# Mutating an antibody Fv against a UPF0102 protein

The target is UPF0102 protein GCM10010995_04080 from Fastidiosibacteraceae.

Target sequence: MSRSIGGEAENKALVFLETQGFSLIAKNFLTPLGEIDLIGQIADVLIFVEVKARKSAQFGSALEMVTKSKQIKVRKTAQVFLQQHPHYQHAECRFDVIGMTGDDIQWVQAAF

Starting Fv, with heavy (H:) and light (L:) chains each numbered sequentially: VH: QITLKESGPTLVKPTQTLTLTCTVSGFSLTSYDVHWIRQPPGKALEWLGVITSRGRIYYNAAFMSRLTITKDNSKNQVVLTMNNMDPVDTATYYCARSDPDTPGYDYWGQGTLVTVSS VL: DIQMTQSPSSLSASVGDRVTITCKASQHILELLAWYQQKPGKAPKLLIYDASNLYTGVPDRFSGSGYGTDFTFTISSLQPEDIATYFCQQGFGNPITFGQGTKLEIK

Here is the predicted structure of the unmutated complex.
Amino acid sequence: MSRSIGGEAENKALVFLETQGFSLIAKNFLTPLGEIDLIGQIADVLIFVEVKARKSAQFGSALEMVTKSKQIKVRKTAQVFLQQHPHYQHAECRFDVIGMTGDDIQWVQAAF
Amino acid sequence: QITLKESGPTLVKPTQTLTLTCTVSGFSLTSYDVHWIRQPPGKALEWLGVITSRGRIYYNAAFMSRLTITKDNSKNQVVLTMNNMDPVDTATYYCARSDPDTPGYDYWGQGTLVTVSS
Amino acid sequence: DIQMTQSPSSLSASVGDRVTITCKASQHILELLAWYQQKPGKAPKLLIYDASNLYTGVPDRFSGSGYGTDFTFTISSLQPEDIATYFCQQGFGNPITFGQGTKLEIK
């Protein structure tokens, strides 16, 4: 069992996503390659979510806070998840980014 | 120059608590994950846990009842605390970083041998 | 836990020889495997990541291949400075696990 510090933005993002029909499958899924903040489904679409906390509304989208290196890591970590959970191997998949500025939420669907 | 260095006691008695400090230089603890890995004499490496760049902590389930990993980003330090030491915990203890672009441990400390005996 | 089994456990070879070491995972790990070199009293050094990618600054006589459960590490022409223990590491599942090592000696 892992011990996680600092997940308040992720919890707020999860509460928001649940109001949008998101059903949580896994939280803070970790591999040696990296981690995925939230994994869940909306209407049979499997969604891998990266949550970014922001101090102020910065110009640009929350996607700009996710480097191309991090995007690659998240895709590889998702491959690990799919291999470990065979019943999802044929699911339609999507990678989303949520930016959190206090209680303000920017949700970039199919961000990468 | 990227470095990691483990410091702490080299001799610990059974039941005592081990505290090791990994001091890093040349990179930010807010950008890289730091892992603790040990190697008992003549045996394979054993992964103990990780503290991520974001401050999340994950432990090997086999050790997690005895482990605490913390960090101080401003002091460039990652601290391992392991309770209730036993002679089987005798090992060289390493800290190592993992990089988002290179999925492996690209930089390791030189390691510190910790002997647990009466 | 994912077990990583290396073969052989030790090996003697001559300078210039081609050396091959294998690593078998107890379950499918995609290409998520790294190879390390460790000399006595020293920390491991990363040689190869993602089964086949050569880490920066590593001589090109070192190579790796594999996917799934069976992985191979090769030194194309053994050099005297390659005396070390070599081991694999899976990066697929938690806990992270390592092979037991292959001790390489020069005849």

All structures and outcomes below are computed predictions, and none has been confirmed by experiment.

## Step 1: L:N94W

L:Asn94, in CDR-L3, hydrogen-bonds to the backbone of target Leu30. The predicted effect of tryptophan here is a large improvement.

L:Trp94 keeps that bond and packs against target Leu30, Thr31 and Pro32, a loop that probably suits a broad ring. The binder shifts, losing the salt bridges from H:Arg54 to target Glu50 and H:Arg56 to target Asp37, along with the packing of H:Tyr58 against target Leu30. This variant becomes the parent, the design on which further mutations are made.

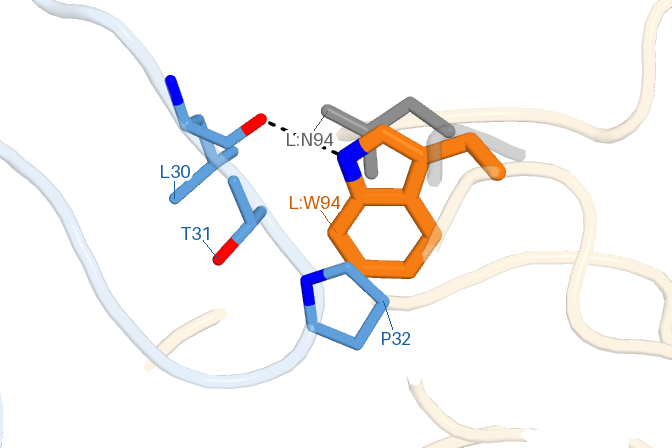
L:N94W, with the old side chain gray, the new one orange, and target Leu30, Thr31 and Pro32 blue. In every panel, a dashed line is a polar contact in that particular model; the text goes by what most predictions agree on, which may be fewer bonds.

## Step 2: L:W94Q

Glutamine replaces L:Trp94, which lies along target Leu30, Thr31 and Pro32. As modelled, this is a major loss for binding.

The complex can no longer be predicted reliably. Glutamine can form hydrogen bonds, but presumably cannot replace the ring's packing surface. L:Trp94 stays.

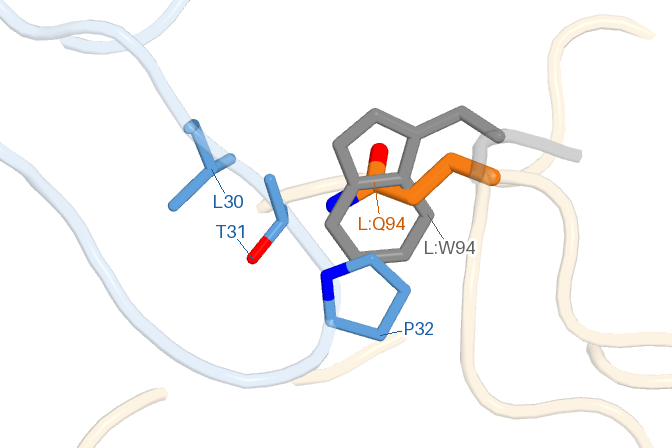
L:W94Q with target Leu30, Thr31 and Pro32.

## Step 3: L:L32D

L:Leu32, in CDR-L1, rests against target Leu33. If aspartate is engineered in, the target is expected to find the Fv an essentially unchanged partner.

L:Asp32 still meets target Leu33 and forms a salt bridge with target Lys76, while L:Asp50 loses its own bridge to that lysine. Exchanging one acidic partner for another may bring no net gain. The parent is kept.

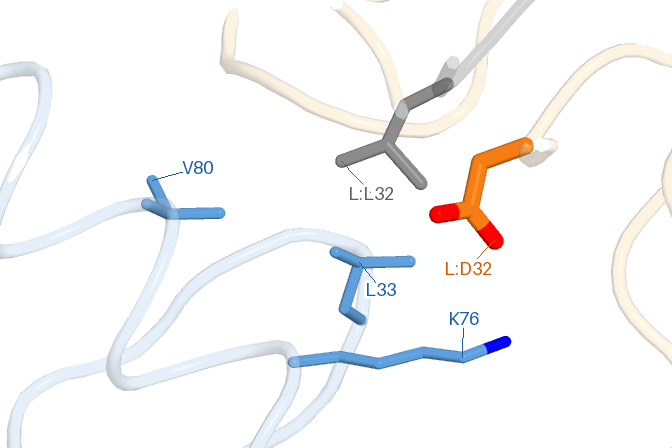
L:L32D with target Leu33, Lys76 and Val80.

## Step 4: L:L30D

L:Leu30, in CDR-L1, contacts Gln79 and Val80 on a target helix. The aspartate variant is predicted to bind far less strongly than the parent.

No dependable pose emerges, plausibly because a charge is costly to bury beside target Val80. The leucine is retained.

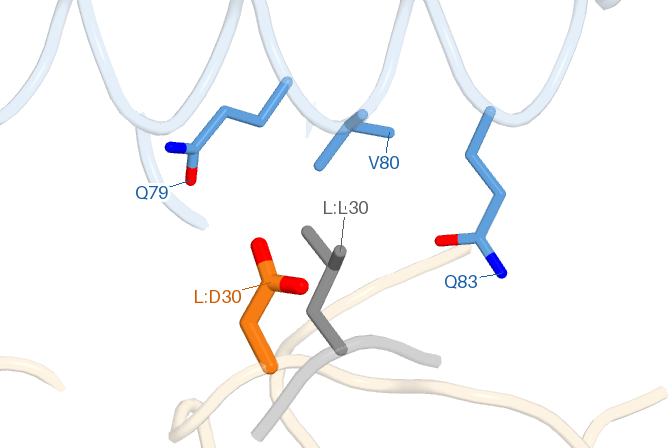
L:L30D with target Gln79, Val80 and Gln83.

## Step 5: L:F92Y and L:W94N

In CDR-L3, L:Phe92 covers target Val80, Gln83 and Gln84, while L:Trp94 covers target Leu30 to Pro32. The computed result of changing them to tyrosine and asparagine is a severe impairment.

L:Tyr92 keeps the same partners, but L:Asn94 makes no stable contact, and the binder shifts. Step 1 suggests that the missing tryptophan is responsible, although the tyrosine is not tested alone. Neither mutation is kept.

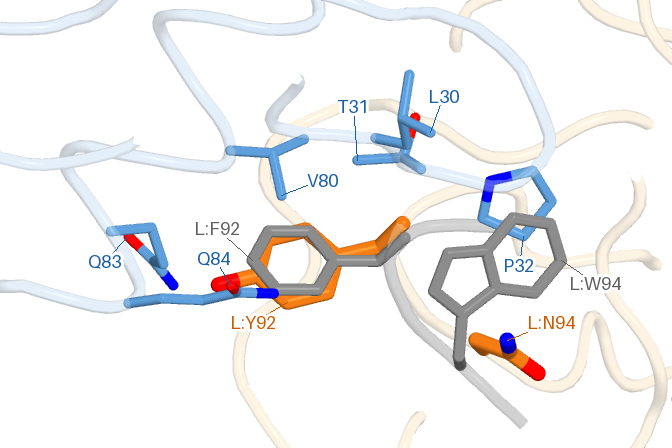
L:F92Y and L:W94N with target Leu30 to Pro32, Val80, Gln83 and Gln84.

## Step 6: L:W94Y

Tyrosine replaces L:Trp94, which packs along the target loop and bonds to its Leu30 backbone. By prediction, this makes little difference to binding.

L:Tyr94 lacks the hydrogen bond yet still covers target Leu30, Thr31 and Pro32, suggesting that aromatic packing matters more than the bond. The parent keeps tryptophan.

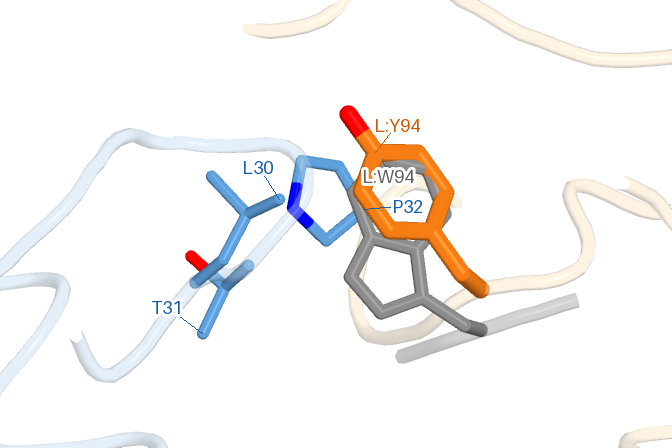
L:W94Y with target Leu30, Thr31 and Pro32.

## Step 7: H:P103D and L:G91V

H:Pro103, in CDR-H3, sits against target Leu33, and L:Gly91, in CDR-L3, grazes target Pro32 and Leu33. With aspartate and valine in their respective places, the Fv is expected to be a tighter partner.

H:Asp103 keeps the packing and adds salt bridges to target Lys73 and Lys76, while L:Glu31 loses its bridge to the latter. L:Val91 remains peripheral. Charge pairing is a plausible cause, but the two mutations' effects cannot be separated. Both enter the parent.

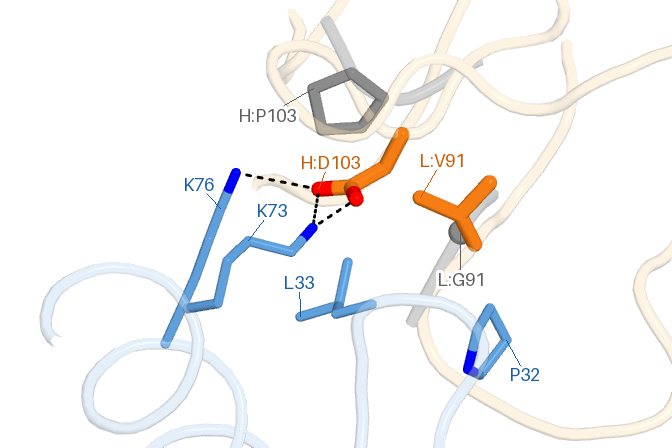
H:P103D and L:G91V with target Pro32, Leu33, Lys73 and Lys76.

## Step 8: L:W94S

L:Trp94, spanning target Leu30 to Pro32, becomes serine. The variant is predicted to bind much more weakly than the parent.

Its placement on the target is uncertain. Serine is probably too small and polar to cover the loop, and the mutation is dropped.

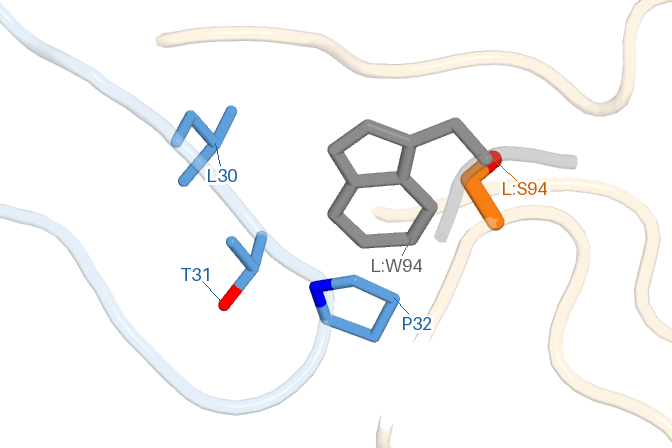
L:W94S with target Leu30, Thr31 and Pro32.

## Step 9: L:H28D and L:W94S

L:His28, in CDR-L1, leans on target Gln83 and becomes aspartate, while serine again replaces L:Trp94 at the target loop. As modelled, the pair is a heavy loss for binding.

Again there is no trustworthy pose. Serine alone does comparable harm, so the step shows only that L:Asp28 fails to rescue it. The parent stands.

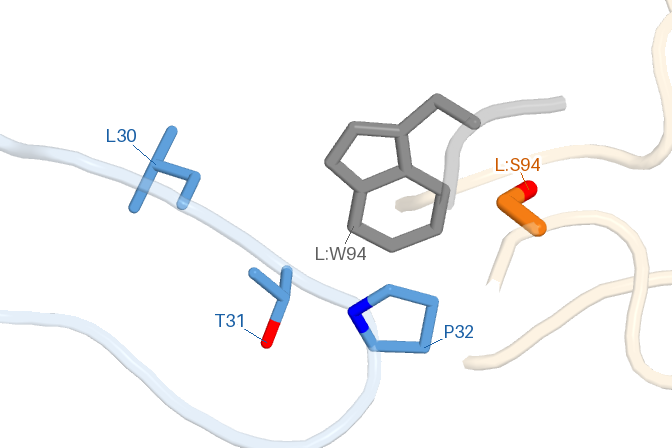
L:W94S with target Leu30, Thr31 and Pro32.

## Step 10: H:Y58V

In the parent, H:Tyr58 of CDR-H2 only brushes target Leu30. The predicted effect of valine here is an improvement.

H:Val58 makes equally slight contact with that leucine, so the contacts do not explain the gain. The mutation joins the parent.

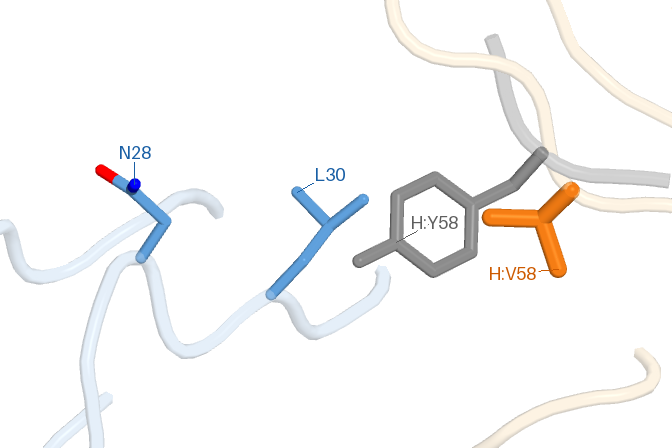
H:Y58V with target Asn28 and Leu30.

## Step 11: H:R56K and L:G93L

H:Arg56, in CDR-H2, hydrogen-bonds to the target Asn28 backbone, packs against target Leu30 and Glu35, and forms a salt bridge with that glutamate. L:Gly93, in CDR-L3, grazes target Pro32. Changing them to lysine and leucine is computed to be a loss for binding.

H:Lys56 keeps only the salt bridge, and L:Leu93 reaches target Gln84. Meanwhile L:Trp94 releases target Leu30, and H:Arg54 loses its bridge to target Glu10. Either mutation could be responsible, and neither is kept.

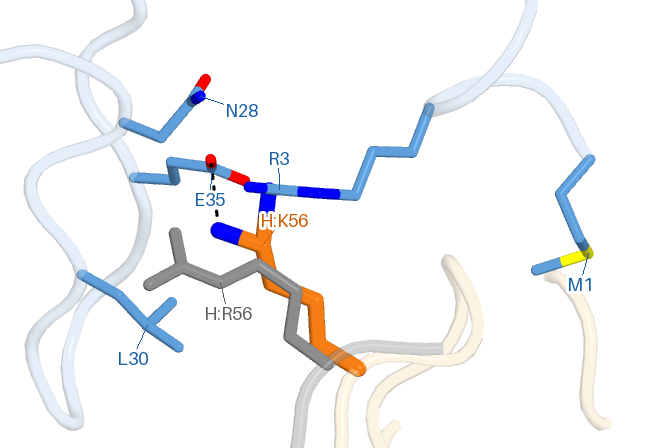
H:R56K with target Asn28, Leu30 and Glu35.

## Step 12: L:V91I

L:Val91 scarcely reaches target Pro32 and Leu33. With isoleucine there, the Fv is expected to bind much as before.

L:Ile91 packs against target Leu33, while L:His28 loses a hydrogen bond to target Gln83. These changes may offset each other. Valine stays.

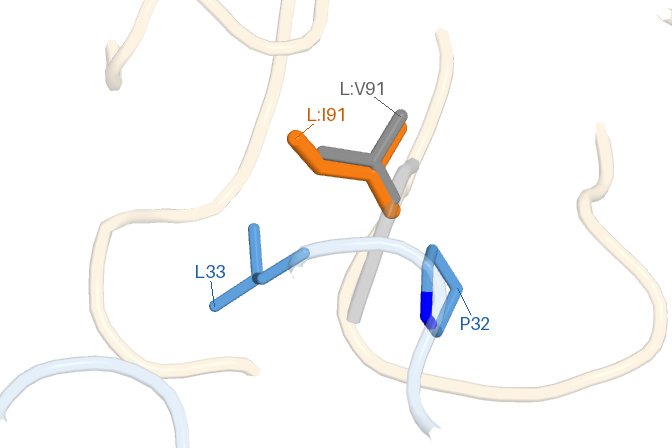
L:V91I with target Pro32 and Leu33.

## Step 13: H:R56L

Leucine replaces H:Arg56, which engages target Asn28, Leu30 and Glu35. The variant is predicted to bind less strongly than the parent.

H:Leu56 retains only the packing on target Leu30, and L:His28 loses its hydrogen bond to target Gln83. Arginine probably suits this site because it combines charge, hydrogen bonding and packing. It is retained.

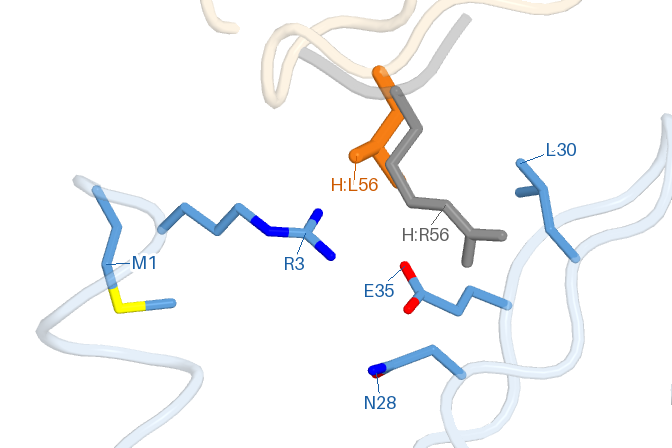
H:R56L with target Asn28, Leu30 and Glu35.

## Step 14: L:G93I and L:I96V

In CDR-L3, L:Gly93 lightly touches target Pro32, and L:Ile96 packs against it. The computed result of changing them to isoleucine and valine is an impairment.

L:Ile93 only skims target Pro32 and Gln84, and L:Val96 still meets the proline, but L:Trp94 loses its packing on target Leu30. A similar loss in step 11 hints that bulk at L:93 disturbs the tryptophan, though neither step isolates this. The parent is unchanged.

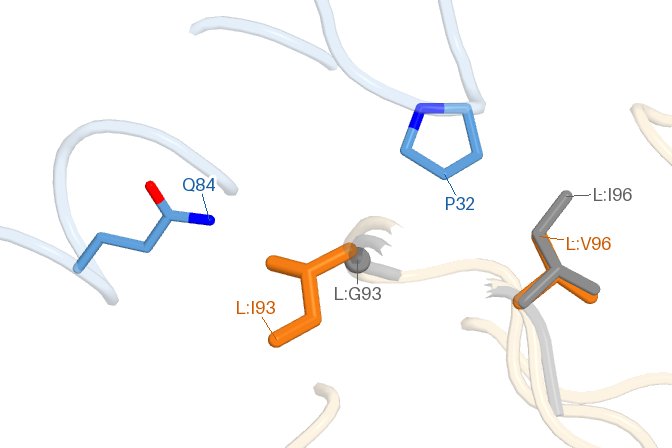
L:G93I and L:I96V with target Pro32 and Gln84.

## Step 15: L:W94L

Leucine takes the place of L:Trp94 against target Leu30, Thr31 and Pro32. As modelled, this is a loss for binding.

L:Leu94 packs against the same residues without the backbone hydrogen bond, and H:Val58 settles onto target Leu30. Tyrosine gives up that bond at no evident cost, so leucine's likelier shortcoming is the lack of a broad, flat ring. Tryptophan stays.

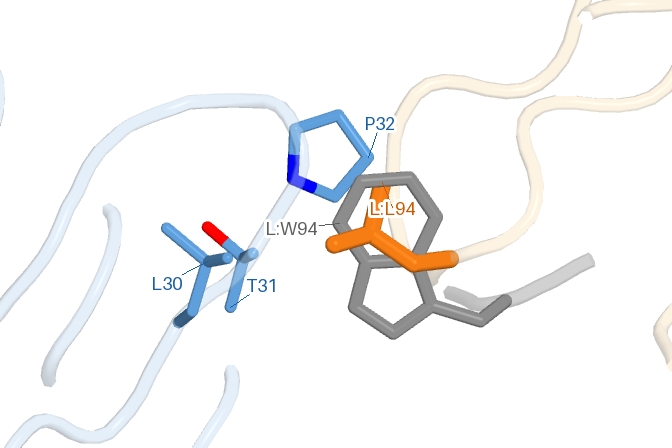
L:W94L with target Leu30, Thr31 and Pro32.

## Step 16: H:R54N and L:V91M

H:Arg54, in CDR-H2, forms salt bridges with target Glu10, Glu35 and Asp37, while L:Val91 grazes target Pro32 and Leu33. With asparagine and methionine in their places, the Fv is expected to bind about as tightly as the parent.

H:Asn54 hydrogen-bonds to target Glu35, L:Met91 packs against target Pro32, and L:His28 loses its bond to target Gln83. The salt bridges may contribute little, or the methionine may compensate for them. Neither mutation is adopted.

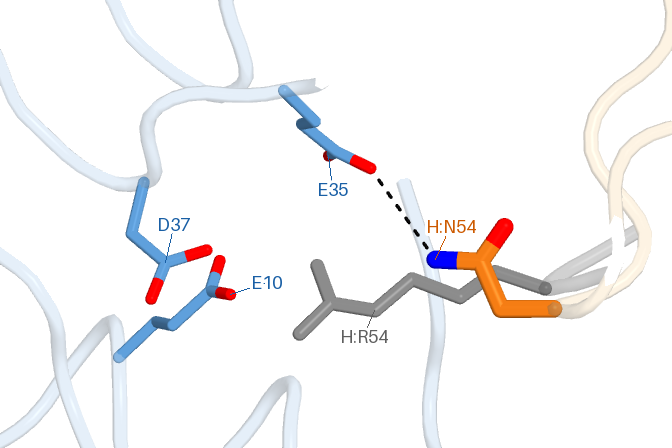
H:R54N with target Glu10, Glu35 and Asp37.

## What the target asks of a binder

The best design is the parent established in step 10. It carries L:N94W, L:G91V, H:P103D and H:Y58V, and is predicted to bind far better than the starting Fv, with a confidently modelled interface.

Final sequence: VH: QITLKESGPTLVKPTQTLTLTCTVSGFSLTSYDVHWIRQPPGKALEWLGVITSRGRIVYNAAFMSRLTITKDNSKNQVVLTMNNMDPVDTATYYCARSDPDTDGYDYWGQGTLVTVSS VL: DIQMTQSPSSLSASVGDRVTITCKASQHILELLAWYQQKPGKAPKLLIYDASNLYTGVPDRFSGSGYGTDFTFTISSLQPEDIATYFCQQVFGWPITFGQGTKLEIK

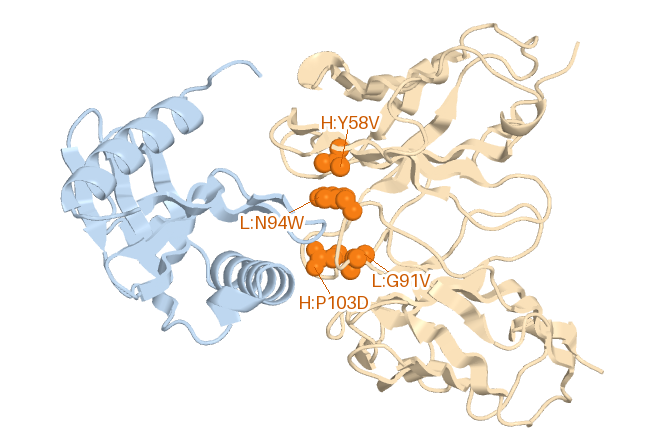
The final complex, with the target pale blue, the binder pale orange and the side chains that differ from the start as orange spheres.

Above all, the predictions favor a large aromatic residue at L:94, tryptophan or tyrosine, over target Leu30 to Pro32, and a nonpolar leucine at L:30 against target Gln79 and Val80. They also favor arginine at H:56 beside target Asn28 and Glu35. Aspartate at H:103, near target Lys73, is favored together with valine at L:91, where isoleucine does about as well. Valine is preferred to tyrosine at H:58, for reasons that remain unclear.

Other modelled contacts include L:His28 and L:Phe92 around target Gln83, L:Ile96 on target Pro32, L:Asp50 with target Lys76, and H:Arg54 among the target's acidic residues. Their individual importance is not established.

The predictions argue against small or polar nonaromatic residues at L:94 and, less sharply, leucine there. They also disfavor aspartate at L:30, leucine at H:56 and, more tentatively, bulky replacements for L:Gly93.